# Reshaping a minibinder against an Hpt domain-containing protein

The starting design is a helical minibinder of 68 residues that rests against helices of an Hpt domain-containing protein from Roseovarius nanhaiticus.

Target sequence: MYQNDLSTFSEGLLRVRARFINELEEKRLRLTQLRSHLQSHEQSHAASREIGQICHKIAGTAATLGFPVLGKYALAIDGAIDQRSTNLPSPSAELRCDIDDLITEIERIQATTA

Starting design: MSAKEIIRIFAKEVGGLPSVILALLLKKAEELKKKGMSLKEIFNELFEMMYEMLMNGEDEYYRRRRRR

The two are predicted to dock like this:
Amino acid sequence: MYQNDLSTFSEGLLRVRARFINELEEKRLRLTQLRSHLQSHEQSHAASREIGQICHKIAGTAATLGFPVLGKYALAIDGAIDQRSTNLPSPSAELRCDIDDLITEIERIQATTA
Amino acid sequence: MSAKEIIRIFAKEVGGLPSVILALLLKKAEELKKKGMSLKEIFNELFEMMYEMLMNGEDEYYRRRRRR
């Protein structure tokens, strides 16, 4: 009985992880688009805000579902965007590199689960 | 299996769940057991609830409380 209960639990967890990975694709595509907007003076602020929102959601979910590296990258970007809004006048080069690292990790996860 | 045992599995196997989310899942599990739902149905509902809370955070918690 207990073994069947753990098996049922494991099936549910795998399903939620699969849902998360599937939903990462739309986030990956949007992050790619927003990254390109960071070089536009007119679009950069809105793009940074939306990148932060996406990363915040990933960071809040990823570690719990078993993707701690993804969560760490997302948390770092979320924090960096918050700090830039208060302190930093610097260009977005470091942010773009951080976003590339995040996108690469998403792709690695997709490749290992496909 | 009791609601508390269900939540111990979540806490142990999912790892890193905030205590607020675990408390809400326990309350939900107790409610669903009162309704006579099967263990499979309860797990499915709890996983959906957990996912929504992780993605939407405290907003989902407050929305559920305000429905009353």
């Amino acid at each position: 009985m207990y073994q069947n209960d753990l098996s049922t639990f494991s099936e549910g967890l795998l399903r939620v992880r699969a849902r998360f990975i599937n939903e990462l694709e739309e986030k990956r595509l949007r992050l790619t688009q927003l990254r390109s907007h960071l070089q536009s003076h007119e679009q950069s602020h809105a793009a940074s805000r939306e990148i932060g929102q996406i990363c915040h959601k990933i960071a809040g979910t990823a570690a719990t579902l078993g993707f701690p590296v993804l969560g760490k990258y997302a948390l770092a970007i979320d924090g960096a965007i918050d700090q830039r809004s208060t302190n930093l006048p610097s260009p977005s080069a470091e942010l773009r590199c951080d976003i590339d690292d995040l996108i690469t990790e998403i792709e690695r996860i997709q490749a290992t689960t496909a | 299996m009791s609601a508390k045992e269900i939540i111990r599995i979540f806490a142990k196997e999912v790892g890193g769940l905030p205590s607020v989310i675990l408390a809400l899942l326990l309350k939900k599990a107790e409610e669903l057991k009162k309704k006579g739902m099967s263990l499979k149905e309860i797990f499915n509902e709890l996983f959906e609830m957990m996912y929504e809370m992780l993605m939407n955070g405290e907003d989902e918690y407050y929305r559920r409380r305000r429905r009353r």

The binder's first helix gathers Ile9, Phe10, Glu13 and Val14 around target Phe9. Its third helix runs along the target from binder Leu39 to Met55, making both nonpolar and polar contacts. All structures and binding effects here are computed and would need confirming by experiment.

## 1. Phe10Trp and Phe47Asp

Is the Phe10Trp and Phe47Asp variant going to bind the target worse? Yes, far worse, by prediction.

Both binder phenylalanines lie against target Phe9, and Phe47 also covers target Gly12, Leu13 and Val16. The variant has no reliable placement. Extra bulk or a charge on this nonpolar patch could be responsible.

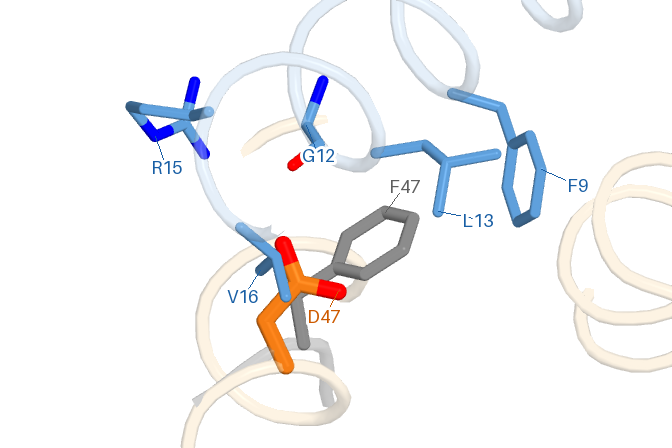
Phe47Asp laid onto the earlier design's pose, with the old side chain gray, the new one orange and target Phe9, Gly12, Leu13, Arg15 and Val16 blue. In every panel, a dashed line is a polar contact in that particular model; the text goes by what most predictions agree on, which may be fewer bonds.

## 2. Phe10His and Met55Arg

Is Phe10His with Met55Arg bad news for binding? Yes, predicted binding suffers badly.

No dependable bound arrangement emerges. Histidine offers target Phe9 a more polar ring, while arginine puts positive charge where binder Met55 meets target Lys27 and Lys57. Repulsion is plausible, but neither substitution is tested alone.

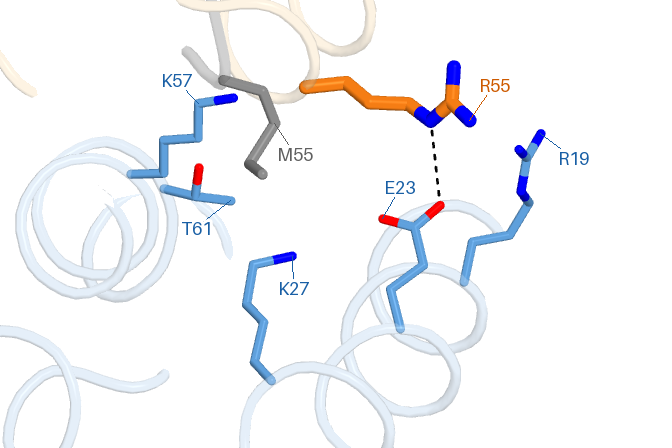
Met55Arg with target Arg19, Glu23, Lys27, Lys57 and Thr61.

## 3. Ile9Glu

Is Ile9Glu likely to be harmful to binding? Yes, it is predicted to be harmful.

Glutamate still touches target Phe9, but probably suits an aromatic face less well than isoleucine does. Contacts with target Tyr2, Asp5 and Thr8 drop out elsewhere, although binder Glu48 gains a salt bridge to target Arg19.

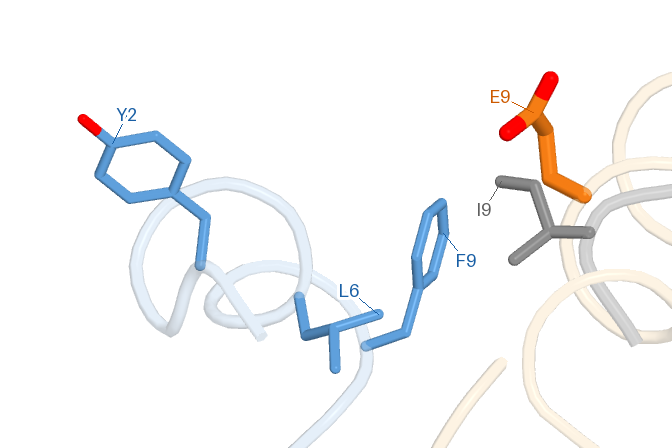
Ile9Glu with target Tyr2, Leu6 and Phe9.

## 4. Leu54Phe and Met55Tyr

Is the Leu54Phe and Met55Tyr variant going to bind worse? Yes, it is expected to bind far worse.

Binder Leu54 sits against target Thr61 and Thr64, with a backbone hydrogen bond to the former, while binder Met55 reaches target Lys27, Lys57 and Thr61. The variant cannot be placed confidently, perhaps because two rigid rings crowd this end of the third helix.

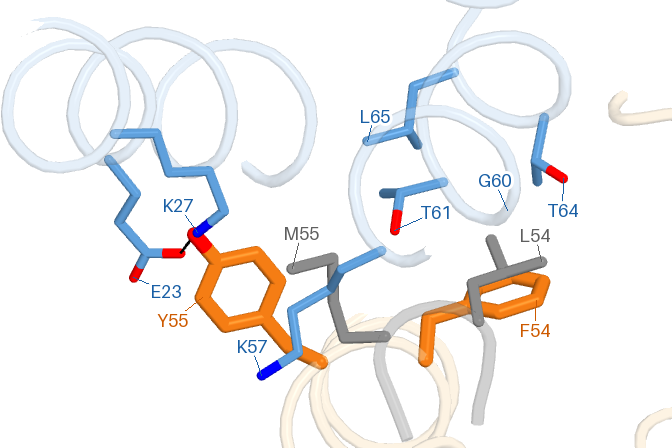
Leu54Phe and Met55Tyr with target Lys27, Lys57, Thr61 and Thr64.

## 5. Tyr51Thr

Is Tyr51Thr bad news for binding? Yes, modelled binding falls sharply.

Binder Tyr51 spans target Val16, Arg19, Phe20, Glu23 and Leu65, and hydrogen-bonds to that glutamate. With threonine, the binder's position becomes uncertain. The new side chain has a hydroxyl but is probably too short to fill the same space.

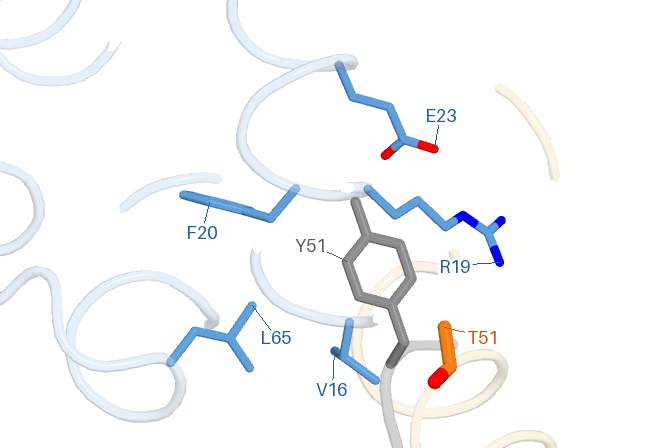
Tyr51Thr with target Val16, Arg19, Phe20, Glu23 and Leu65.

## 6. Val14Asn

Is Val14Asn likely to harm binding? Yes, the predicted harm is large.

Binder Val14 nestles against target Phe9 and Thr64, whereas asparagine only grazes these and target Leu13. A polar amide seems poorly suited to this largely nonpolar spot. New salt bridges to target Glu11 and Arg19 elsewhere do not compensate.

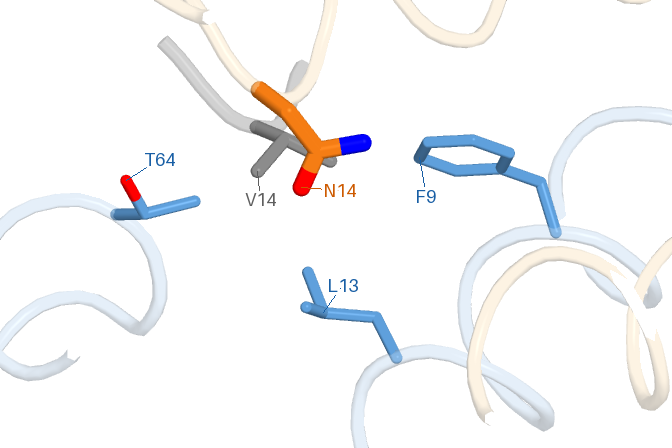
Val14Asn with target Phe9, Leu13 and Thr64.

## 7. Leu17Phe and Met50Tyr

Is the Leu17Phe and Met50Tyr variant going to bind worse? Yes, far worse, according to the prediction.

Binder Leu17 leans on target Thr64 from a loop, and binder Met50 just brushes target Val16 and Leu65. No trustworthy complex results. Either ring might be too bulky, but their effects cannot be separated.

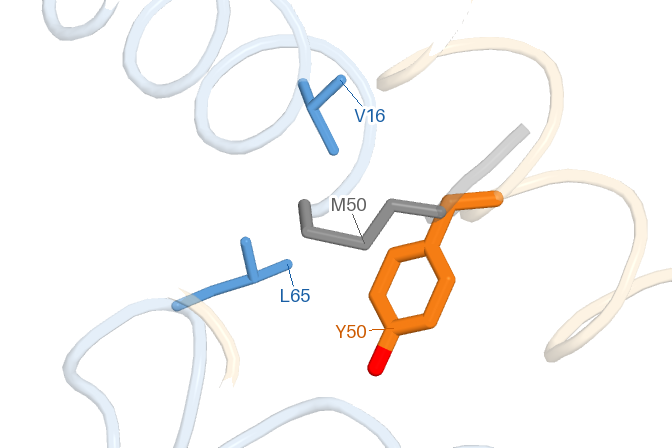
Met50Tyr with target Val16 and Leu65.

## 8. Phe47Asp

Is Phe47Asp alone bad news for binding? Yes, computed binding suffers greatly.

Again there is no reliable placement, so this substitution does heavy damage even without Phe10Trp. Aspartate removes the ring covering target Phe9, Gly12, Leu13 and Val16, and its charge is probably costly to bury there.

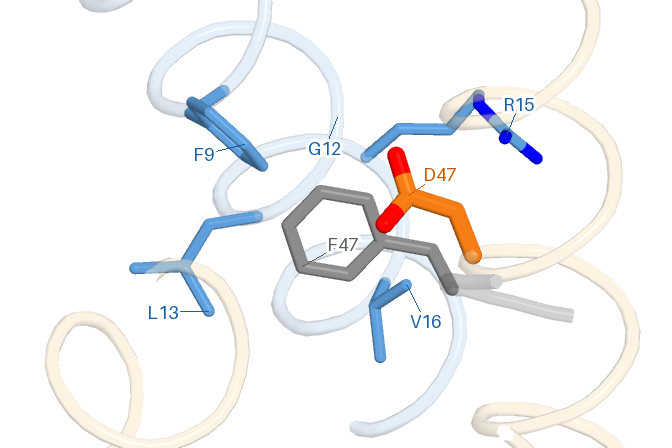
Phe47Asp with target Phe9, Gly12, Leu13, Arg15 and Val16.

## 9. Tyr51Ile

Is Tyr51Ile likely to be harmful to binding? Yes, it is predicted to be very harmful.

Of the tyrosine's partners, isoleucine keeps only target Val16, and the hydrogen bond to target Glu23 disappears. Together with Tyr51Thr, this suggests that a short side chain, polar or not, cannot replace the long, hydroxyl-tipped ring.

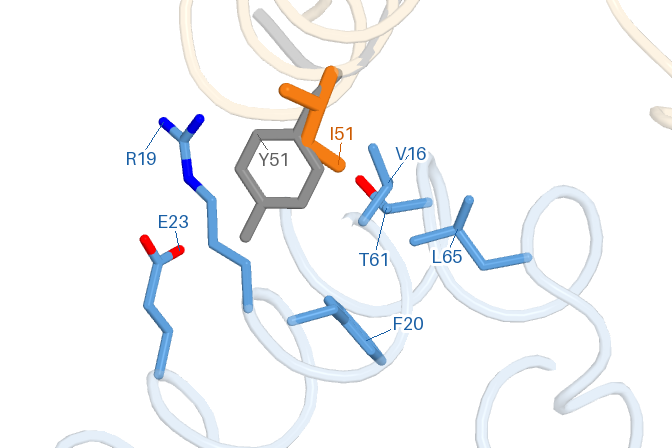
Tyr51Ile with target Val16, Arg19, Phe20, Glu23 and Leu65.

## 10. Phe47Ser

Is the Phe47Ser variant going to bind worse? Yes, predicted binding is weaker.

Serine touches only target Gly12, giving up target Phe9, Leu13 and Val16. The penalty is smaller than with aspartate, which fits the idea that losing the ring hurts and adding a charge hurts further.

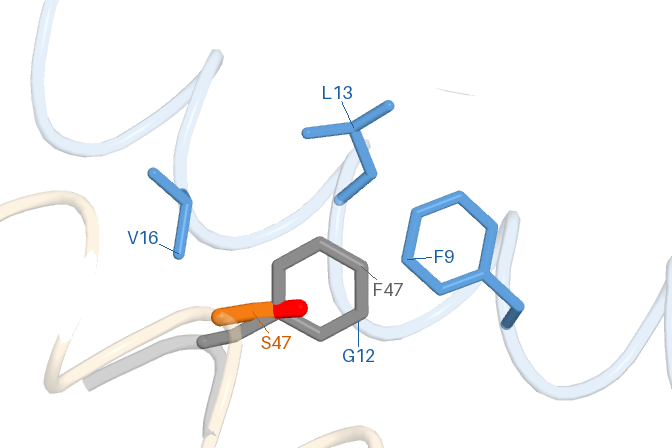
Phe47Ser with target Phe9, Gly12, Leu13 and Val16.

## 11. Leu54Met

Is Leu54Met bad news for binding? Yes, modelled binding suffers.

Methionine keeps the backbone hydrogen bond to target Thr61 and the contact with target Thr64, but no longer packs against Thr61. Leucine's branched shape may fit better. Binder Arg64 also comes near target Arg19, a possible source of repulsion.

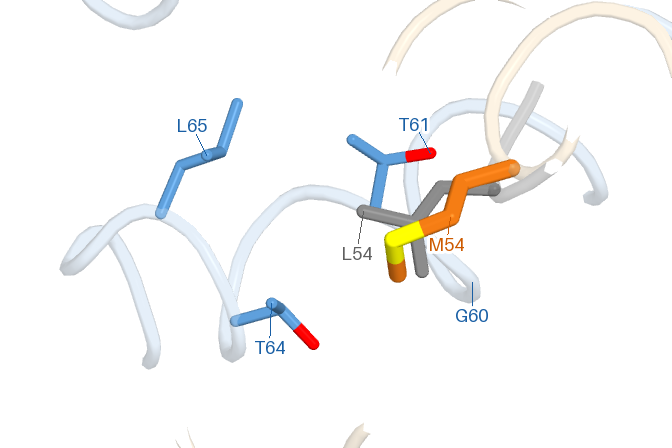
Leu54Met with target Gly60, Thr61, Thr64 and Leu65.

## 12. Val14Leu

Is Val14Leu likely to harm binding? No, it is predicted to be beneficial.

Leucine keeps target Phe9 and, in this structure, trades target Thr64 for target Leu13. Its longer nonpolar side chain probably fills the patch that asparagine only grazes. Binder Glu13 also gains target Leu6, and binder Tyr51 gains target Thr61. This becomes the best design so far, and Val14Leu is carried forward.

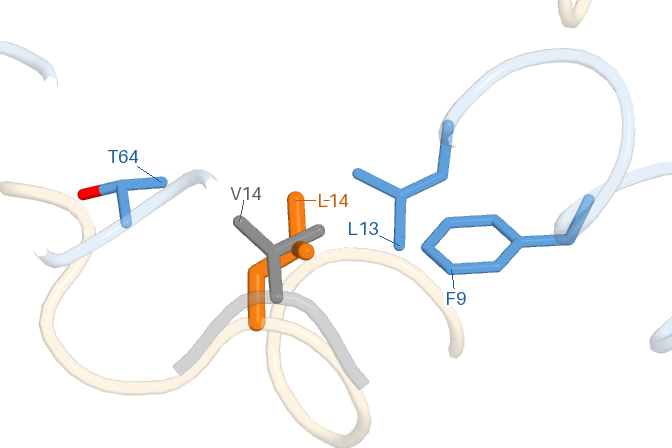
Val14Leu with target Phe9, Leu13 and Thr64.

## 13. Glu13Gln

Is the Glu13Gln variant going to bind worse? No, it is expected to bind about as well as the best design so far.

Glutamine stays against target Phe9 but loses target Leu6, and binder Tyr51 loses target Thr61. The charge at binder position 13 appears to matter little. The substitution is not kept.

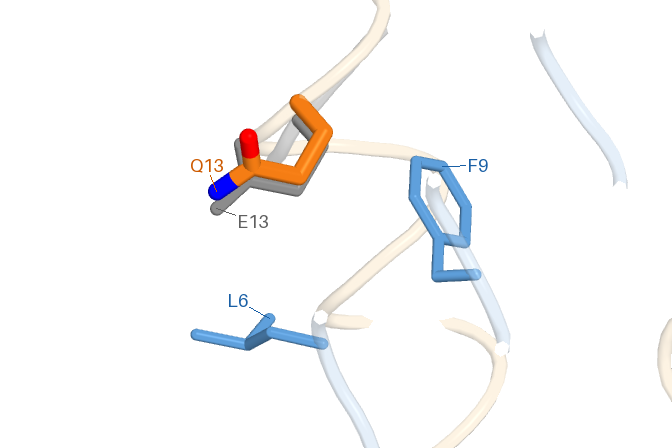
Glu13Gln with target Leu6 and Phe9.

## 14. Tyr51Ser and Leu54Ala

Is Tyr51Ser with Leu54Ala bad news for binding? Yes, predicted binding drops steeply.

The original side chains cover a broad area including target Phe20, Glu23, Thr61 and Thr64. With both shortened, the binder finds no convincing position, presumably because too much of that packing is gone.

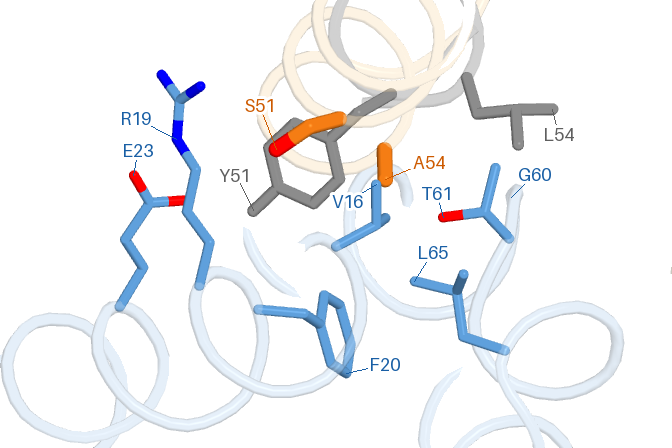
Tyr51Ser and Leu54Ala with target Val16, Phe20, Glu23, Thr61 and Leu65.

## 15. Asn44Asp and Glu48Asp

Is Asn44Asp with Glu48Asp likely to harm binding? No, the pair is predicted to help.

On the third helix, binder Asn44 hydrogen-bonds to target Arg15. Aspartate lies against that arginine with a salt bridge and a backbone hydrogen bond. Binder position 48 switches its salt bridge from target Arg19 to Arg15, while binder Tyr51 loses target Val16. Focusing negative charge on one arginine may explain the gain, though neither substitution can be credited alone. Both join Val14Leu in the best design so far.

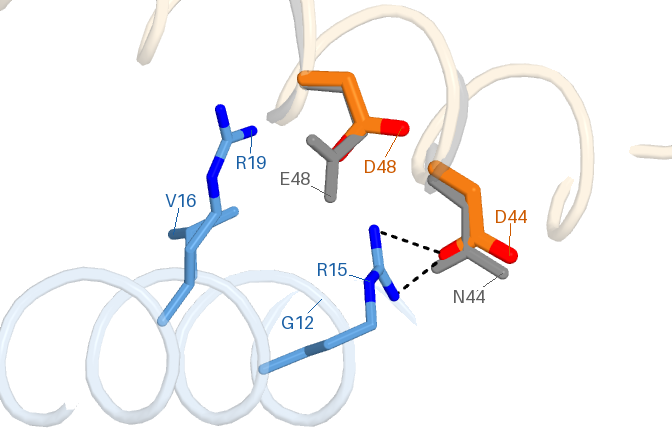
Asn44Asp and Glu48Asp with target Gly12, Arg15, Val16 and Arg19.

## 16. Leu17Tyr

Is the Leu17Tyr variant going to bind worse? Yes, computed binding is far weaker.

Tyrosine still meets target Thr64, but binder Leu14 loses the contact it has with that threonine in the best design so far. The larger ring may disturb local packing, though the contacts hardly explain so large a drop.

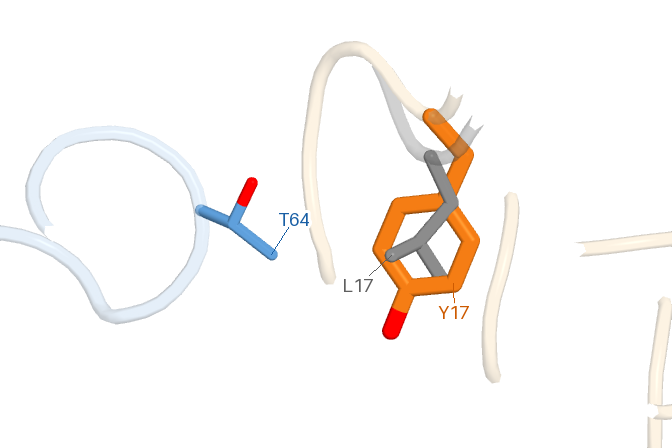
Leu17Tyr with target Thr64.

## 17. Gly15Pro and Asp59Glu

Is Gly15Pro with Asp59Glu bad news for binding? No, the prediction is neutral.

Neither binder position, one in a loop and one in the fourth helix, touches the target consistently before or after, which may explain the tolerance. Binder Tyr51 regains target Val16, but the substitutions are not kept.

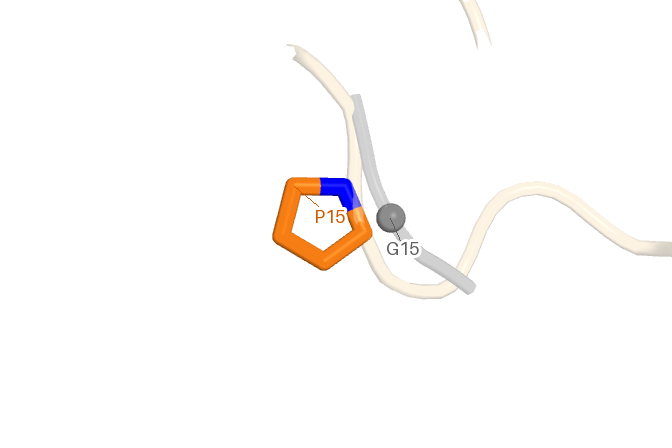
Gly15Pro, with no target residue near enough to draw.

## 18. Gly16Glu and Leu54His

Is Gly16Glu with Leu54His likely to harm binding? Yes, severe harm is predicted.

Binder loop position 16 has no lasting target contact either way. Histidine touches target Gly60 and Thr61 but loses leucine's backbone hydrogen bond and its contact with target Thr64. Binder Met55 also lets go of target Thr61, and binder Leu17 of target Thr64. This points toward Leu54His, although a loop effect cannot be excluded.

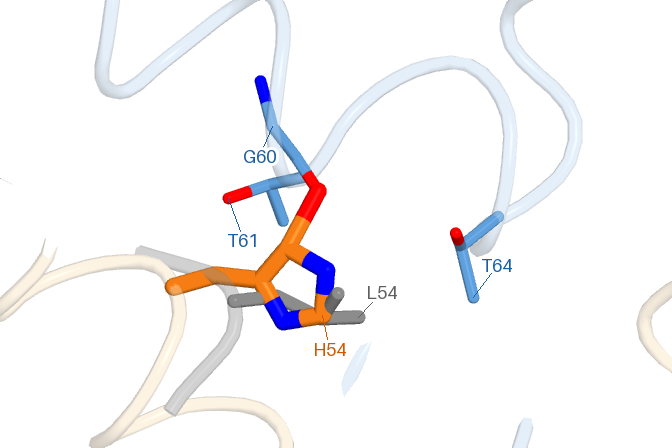
Leu54His with target Gly60, Thr61 and Thr64.

## What this target wants from a binder

The best design overall carries Val14Leu, Asn44Asp and Glu48Asp. It has a confidently modelled interface and is predicted to bind far better than the start.

Final design: MSAKEIIRIFAKELGGLPSVILALLLKKAEELKKKGMSLKEIFDELFDMMYEMLMNGEDEYYRRRRRR

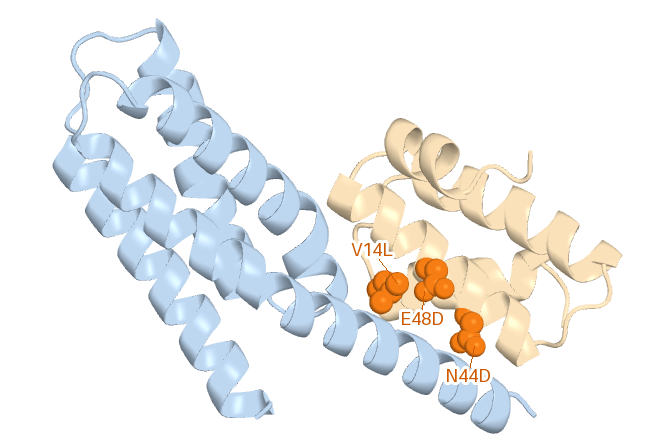
The final complex, with the target pale blue, the binder pale orange and the side chains that differ from the start as orange spheres.

The predictions favor nonpolar cover for target Phe9, Leu13 and Val16, supplied by binder Leu14 and Phe47. They favor tyrosine at binder position 51, long enough to reach target Phe20 and Leu65 and hydrogen-bond to target Glu23. Beside target Thr61 and Thr64, leucine fares best of the residues tried at binder positions 54 and 17. Negative charge is favored where it has a partner: binder Asp44 and Asp48 together engage target Arg15, while binder Glu52 pairs with target Arg19.

The predictions argue against polar or charged replacements at binder positions 9, 14 and 47, shorter side chains at 51 and tyrosine at 17. Rings at binder position 54, and arginine or tyrosine at 55, also look risky, though that evidence comes only from paired substitutions.